A single phenylalanine sits on a helix beside a valine-rich strand, offering a large aromatic side chain to anything that docks there. It belongs to our target, a glycosyltransferase family 2 protein from Phenylobacterium sp., of which this sequence may be just one domain. The binder is a nanobody, numbered sequentially along its chain. All the structures and shifts in binding described here come from computation, with no experiment behind them.

Target: MAKSTPDISVVVPVFDEEGAAPDLAREIAAAFAGRDYEMIFVDDKSRDDTRAVLTALKAEIPQLRVLGHTKNSGQS

Starting nanobody: QVQLQESGGGLVQPGGSLRLSCAASGSILTPDDLGWYRQDPGKGRELVALIDSDGSLEYAGSVKGRFTISRDNAKNTVYLEMSSLKPEDTAVYYCNAQLDLRGLVVIIFWGQGTQVTVSS

Structure prediction before any mutation:
Amino acid sequence: MAKSTPDISVVVPVFDEEGAAPDLAREIAAAFAGRDYEMIFVDDKSRDDTRAVLTALKAEIPQLRVLGHTKNSGQS
Amino acid sequence: QVQLQESGGGLVQPGGSLRLSCAASGSILTPDDLGWYRQDPGKGRELVALIDSDGSLEYAGSVKGRFTISRDNAKNTVYLEMSSLKPEDTAVYYCNAQLDLRGLVVIIFWGQGTQVTVSS
């Protein structure tokens, strides 16, 4: 069976929000508890630990996805 | 709390017409953007038509001139008038509503889908 898109997608652009982003992710998870939802944090090339802390949070929040462009000028 | 309910799908012959409706309920917020997407088996969802709060319209090239989107803000309802239907229009049609919270968070709601089948 083909997987369907969730009923609700919450899209959150973030930049240099390593402290605030995990708290927001947990608030969204609480707000949409029981609903068929996903939350998508779009990391806009953060310089701090924003992407890392959100990626770690995926173990706690299965609806969490992290997308973004990783700027790695020396690697591809 | 927003819930989207589509209606108006069905089986129609080529050249026929259908009107899809989608009512948004369960919220006092009026969506910024309302639209219709469709999905063929084995493909992702593609935009069919979009109408924003200003009344600006966007159509996929394949439906332009045959489909008309409109919205009734008093009823929080979006419509898709489909004419000159072709077998290629066969798909599940999904209602879509978007709330943009001051550029900080976008909340996207999807309906359950309504089947449109264009066949002899």

The nanobody begins with its CDR3 loop lying along the target's strand. Its Val106, Ile108 and framework Trp110 make backbone hydrogen bonds to the target's Val11, Ser9 and Asp7. Between them, its Val105 packs against target Val12, Ile107 against Val10 and Phe32, and Phe109 against Ile8. Each round mutates the nanobody and is compared with the reference, the best design up to that point.

Round 1 tries L104Y+V105T+V106K+I107R in CDR3, and computed binding goes down sharply. The variant has no reliable docked position. Threonine and arginine put polar groups where the binder met the target's Val12, Val10 and Phe32, a likely mismatch, though four simultaneous mutations leave the blame open.

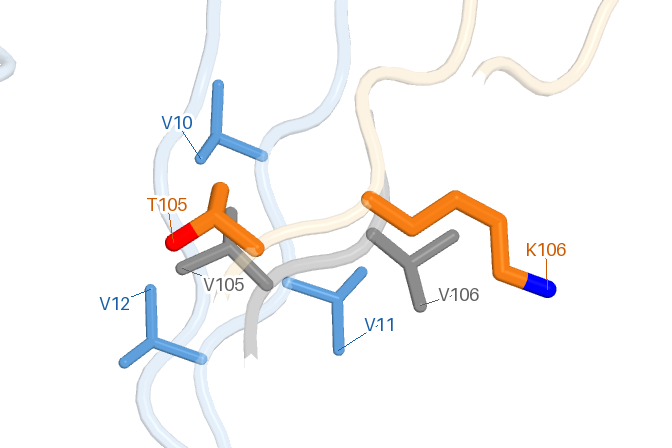
V105T and V106K overlaid on the earlier pose near target Val10, Val11 and Val12, with old side chains gray, new ones orange and target residues blue. Each close-up shows one of several predicted models, with close polar atoms joined by dashes; some don't hold up in repeat predictions, and the text doesn't count them.

In round 2, V105I+I107P is predicted to be strongly deleterious, and the model cannot place the binder with confidence. Isoleucine adds just one carbon by the target's Val12. Proline is the likelier culprit, since its ring constrains the backbone in the middle of the paired strand and could disturb the packing on target Val10 and Phe32.

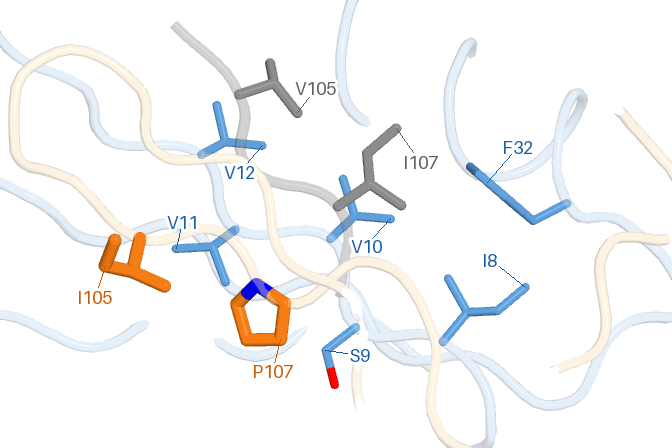
V105I and I107P overlaid on the earlier pose near target Val10, Val12 and Phe32.

With G103Y+L104I in round 3, predicted affinity falls. The binder's Gly103 had no stable contact, and its Leu104 only grazed target Val11, Val12 and Pro13. Losing glycine may stiffen the loop, but no dependable pose emerges to support that idea.

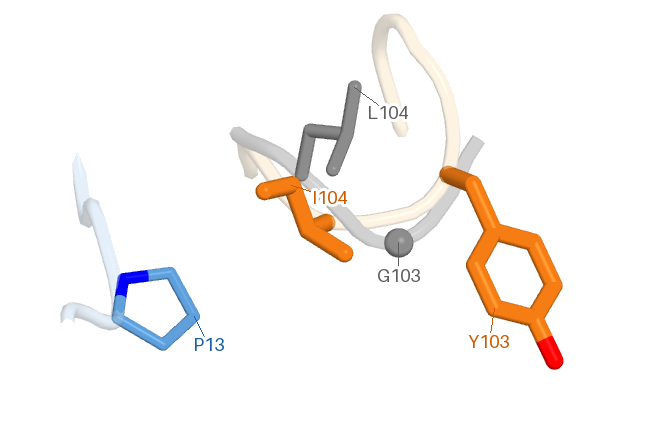
G103Y and L104I beside target Pro13.

Round 4 brings L104R+V106H, and computed binding goes up. Where leucine made glancing contact, the binder's Arg104 forms a salt bridge with the target's Glu17. Its His106 keeps the bond to target Val11, which runs through the backbone and needs no particular side chain. The new charge pair is the natural explanation, although neither mutation is tested alone. This design becomes the reference.

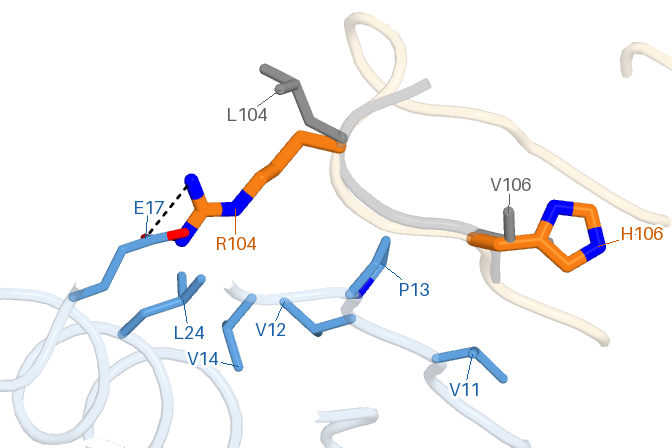
L104R and V106H with target Val11, Pro13 and Glu17.

Predicted affinity falls in round 5 with R104L+I107L+I108V+F109L. Restoring leucine at binder position 104 removes the bridge to target Glu17, and Val108 keeps its backbone bond to target Ser9 but no longer packs against it. The binder's Leu107 and Leu109 retain their predecessors' partners, so the two lost contacts are the more visible suspects.

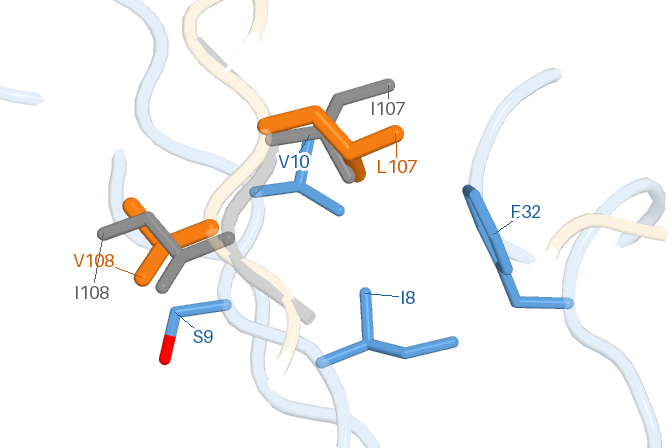
I107L and I108V with target Ser9, Val10 and Phe32.

Round 6, R104K+V105L+I108Y+F109N, sends computed binding far down. No trustworthy pose remains. Lysine preserves the positive charge, but asparagine is a poor chemical match for the target's Ile8, and the binder loses two β-branched residues, the kind that favor an extended strand. Any of these mutations could contribute.

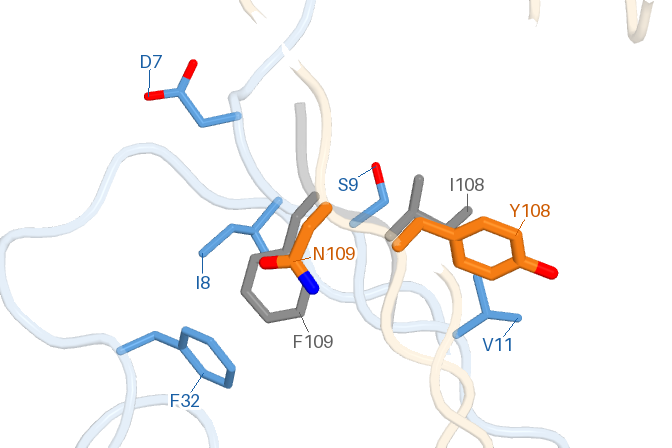
I108Y and F109N near target Ile8, Ser9 and Val11.

For round 7, E58K+V105I is predicted to be beneficial. The binder's Ile105 still rests on target Val12 and now also reaches Leu24 on the helix, plausibly filling more hydrophobic space. The charge reversal at CDR2 position 58 has no steady contact before or after, so its share is unknown. Both mutations enter the reference. That isoleucine works here also strengthens the case against proline in round 2.

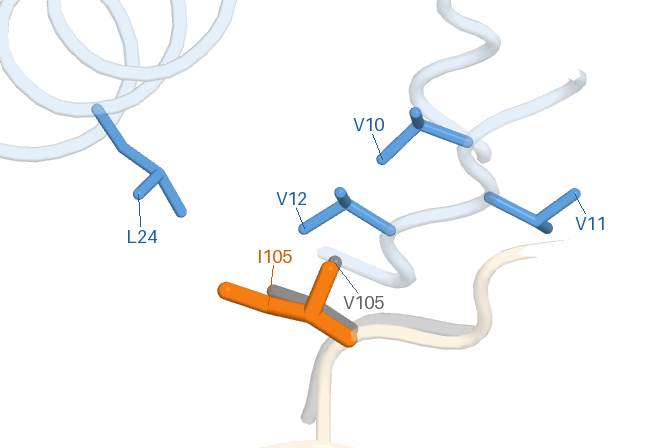
V105I with target Val12 and Leu24.

I28D+R102L, in round 8, leaves predicted affinity about level. Binder position 28, in CDR1, makes no lasting contact as either residue. In CDR3, Arg102 only brushed the target's Glu27 and leucine lets go of it, apparently at little cost. The reference stays as it is.

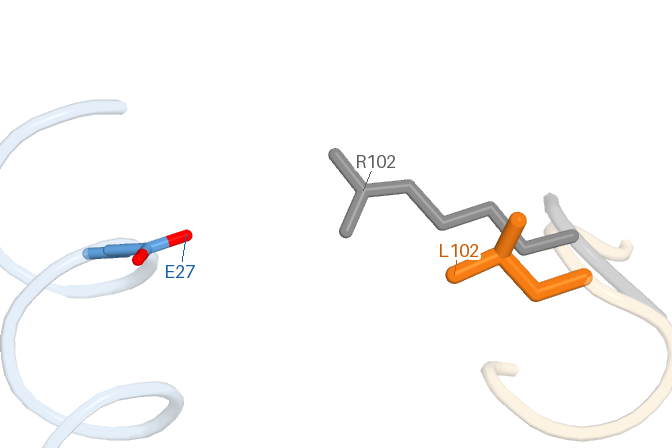
R102L near target Glu27.

Round 9 tests H106Y+F109K, and predicted affinity falls steeply. The binder's Tyr106 keeps its backbone bond and adds packing on target Val11 and Pro13, but Lys109 only skims Asp7 and Ile8, where phenylalanine sat firmly on Ile8. Three framework contacts of the reference also vanish: Gln1's hydrogen bond to the backbone of target Ala31, Val2's backbone bond to target Arg35, and Trp110's packing on target Asp7. Replacing a hydrophobic ring with a charge may loosen this whole end of the interface.

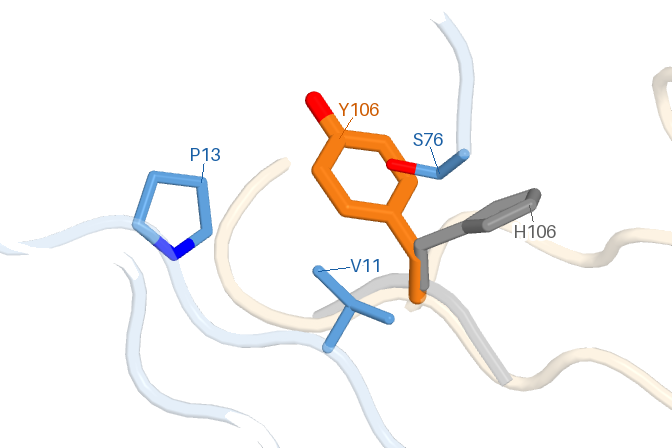
H106Y with target Val11 and Pro13.

Computed binding goes down heavily with R104N+I107W in round 10. In the reference, the binder's Arg104 both pairs with target Glu17 and hydrogen bonds to the backbone of Pro13. Short, neutral asparagine does neither. Trp107 still contacts target Val10 and Phe32, though its bulk may shift the binder, whose Val2 loses its bond to target Arg35.

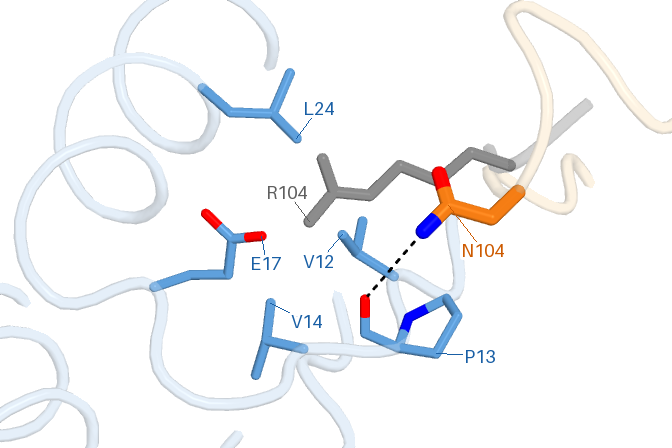
R104N with target Pro13 and Glu17.

Round 11 combines I105L+I107W and is predicted to be severely deleterious. The binder's two isoleucines had covered target Val12, Leu24, Val10 and Phe32, and the variant finds no convincing pose. Both replacements are hydrophobic, which suggests that shape matters too: leucine branches farther from the backbone, and tryptophan is much larger.

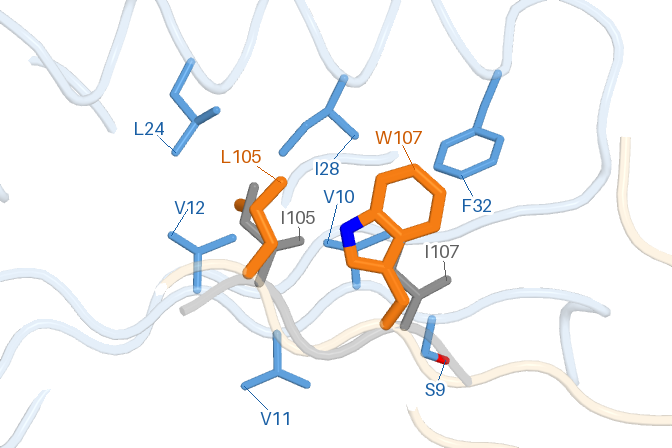
I105L and I107W near target Val10, Val12, Leu24 and Phe32.

In round 12, I105V+F109Y is predicted to be neutral, and the reference holds. The binder's Tyr109 lies on target Ile8 as phenylalanine did. Its Val105 touches both target Val12 and Leu24, so reaching the helix does not require isoleucine, and the extra carbon becomes a less certain explanation for round 7.

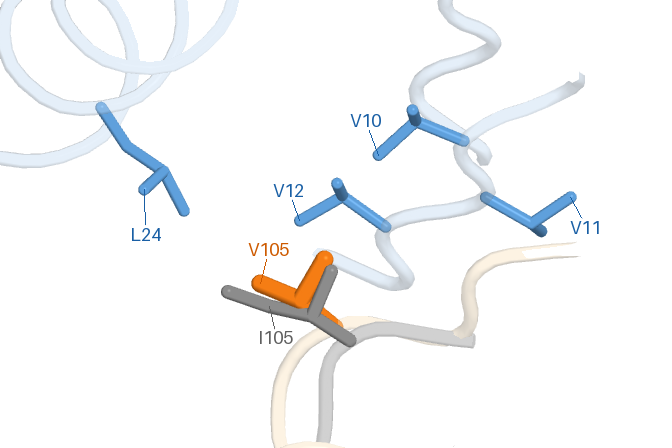
I105V with target Val12 and Leu24.

Computed binding hardly moves with T30V+R102G in round 13, and neither mutation is kept. Binder position 30 has no steady contact either way, while Gly102 gives up a faint touch on target Glu27. The binder's Arg104 also loses its bond to the backbone of target Pro13, suggesting that this bond is dispensable.

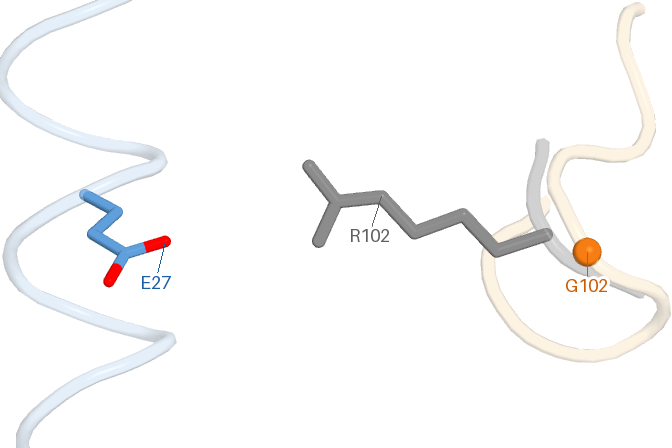
R102G near target Glu27.

Round 14 pairs R102Y+F109K, and predicted affinity falls. The binder's Tyr102 has no stable partner. Its Lys109 does pack on target Ile8 this time, but brings a positive charge close to the target's Arg35, where repulsion is likely. The hydrogen bonds from binder Gln1, Val2 and Arg104 to target Ala31, Arg35 and Pro13 are lost as well.

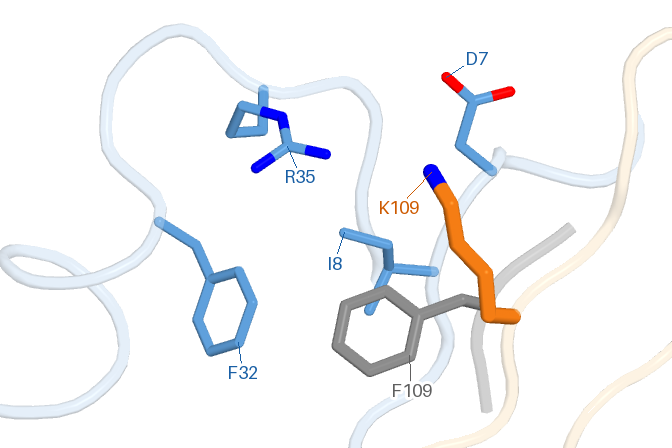
F109K with target Ile8 and Arg35.

R104M+I108S is predicted to be deleterious in round 15. Methionine is long but uncharged, and at binder position 104 it loses both target Glu17 and the bond to Pro13. The binder's Ser108 retains the backbone bond to target Ser9 without the packing. A new contact between binder Phe109 and target Phe32 apparently does not make up the difference.

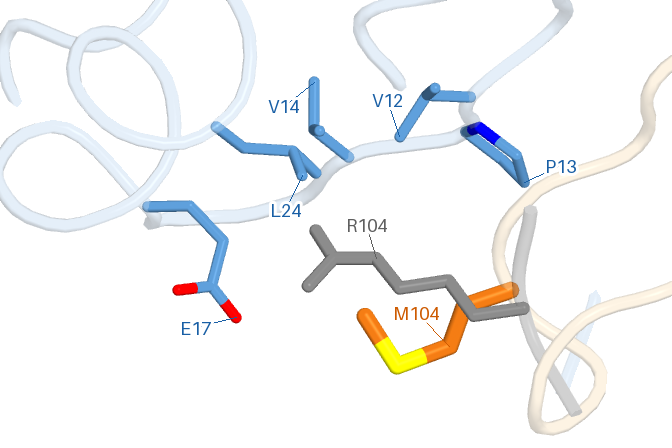
R104M with target Pro13 and Glu17.

With T30I+P31F+D52T+I107V in round 16, predicted affinity rises, and all four mutations join the reference. The three in CDR1 and CDR2 make no steady target contact before or after. The binder's smaller Val107 stays on target Phe32 but leaves Val10, and these contacts do not explain the gain. In this model the binder's Arg102 also forms a full salt bridge with target Glu27, which may help.

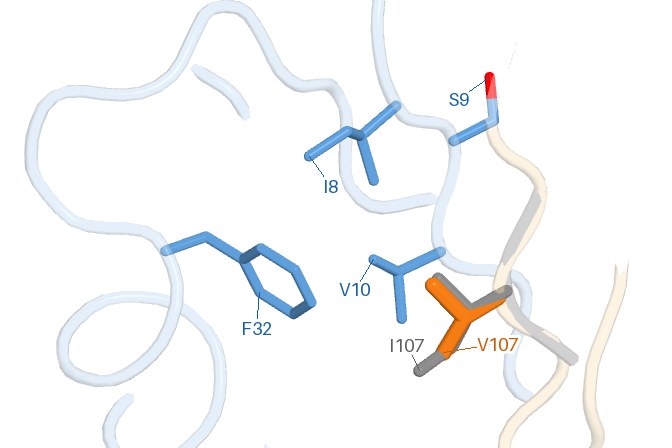
I107V with target Val10 and Phe32.

Round 17 introduces R102H+F109N, and computed binding goes down a long way. The binder's His102 drops the bridge to target Glu27, and its small, polar Asn109 makes only fleeting contact with target Asp7 and Ile8. Binder Val2 and Arg104 lose their hydrogen bonds to target Arg35 and Pro13. Both a charge pair and hydrophobic cover are gone, and either could matter.

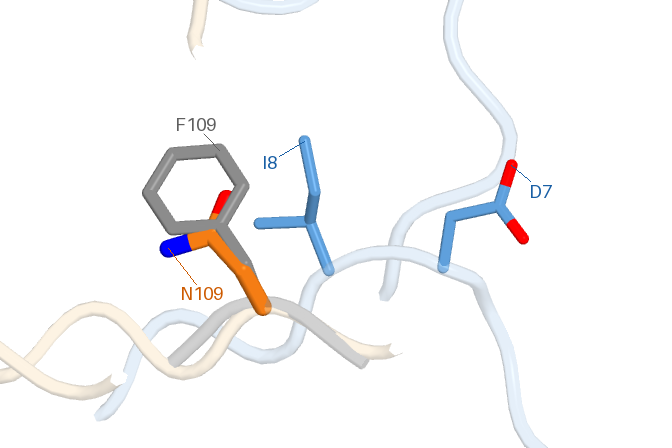
F109N beside target Asp7 and Ile8.

In round 18, R102L+I105N+V107T+F109W makes predicted affinity fall sharply, and the binder's placement becomes uncertain. Leucine cannot pair with target Glu27, asparagine and threonine bring polar groups to the positions that faced target Val12 and Phe32, and tryptophan adds bulk by Ile8. Their separate effects cannot be untangled.

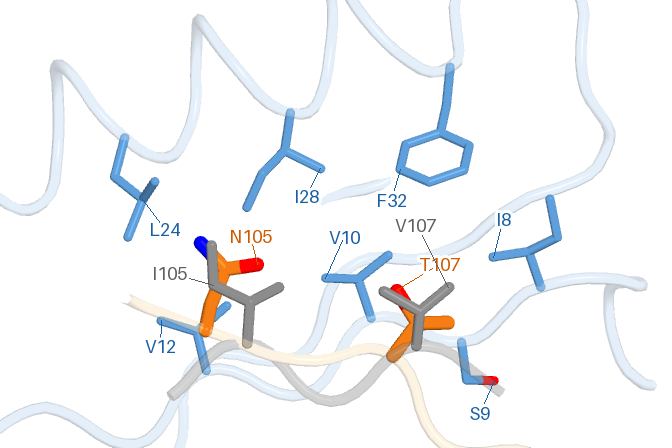
I105N and V107T near target Val10, Val12 and Phe32.

The best design overall is the one from round 16, carrying T30I+P31F+D52T+E58K+L104R+V105I+V106H+I107V. Its predicted affinity is far above that of the starting nanobody, and the modelled interface is moderately confident.

Final nanobody: QVQLQESGGGLVQPGGSLRLSCAASGSILIFDDLGWYRQDPGKGRELVALITSDGSLKYAGSVKGRFTISRDNAKNTVYLEMSSLKPEDTAVYYCNAQLDLRGRIHVIFWGQGTQVTVSS

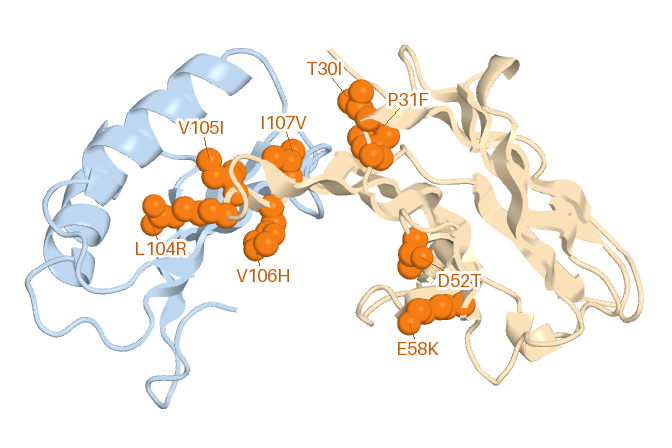
The final complex, with the target pale blue, the binder pale orange and side chains that differ from the start shown as orange spheres.

For this target, the predictions favor a CDR3 that lies alongside the strand, with binder positions 106, 108 and 110 bonding through their backbones to target Val11, Ser9 and Asp7. Valine or histidine serves at 106, and isoleucine at 108 adds packing on Ser9. The intervening binder positions call for hydrophobic side chains: valine or isoleucine at 105 against target Val12 and at 107 against Phe32, and phenylalanine or tyrosine at 109 against Ile8.

Polar contacts flank that core. Arginine at binder position 104, paired with target Glu17, has the most consistent support, since every variant replacing it is predicted to bind less well, though always alongside other mutations. Arginine at 102 can pair with target Glu27, but was replaceable while that contact was faint. In the framework, Gln1 and Val2 hold target Arg35, Arg45 rests on Thr5, and Gln112 bonds to Asp7. The predictions argue against proline or tryptophan at binder position 107, leucine at 105, polar side chains at either, and asparagine or lysine at 109, where a positive charge can end up beside the target's Arg35.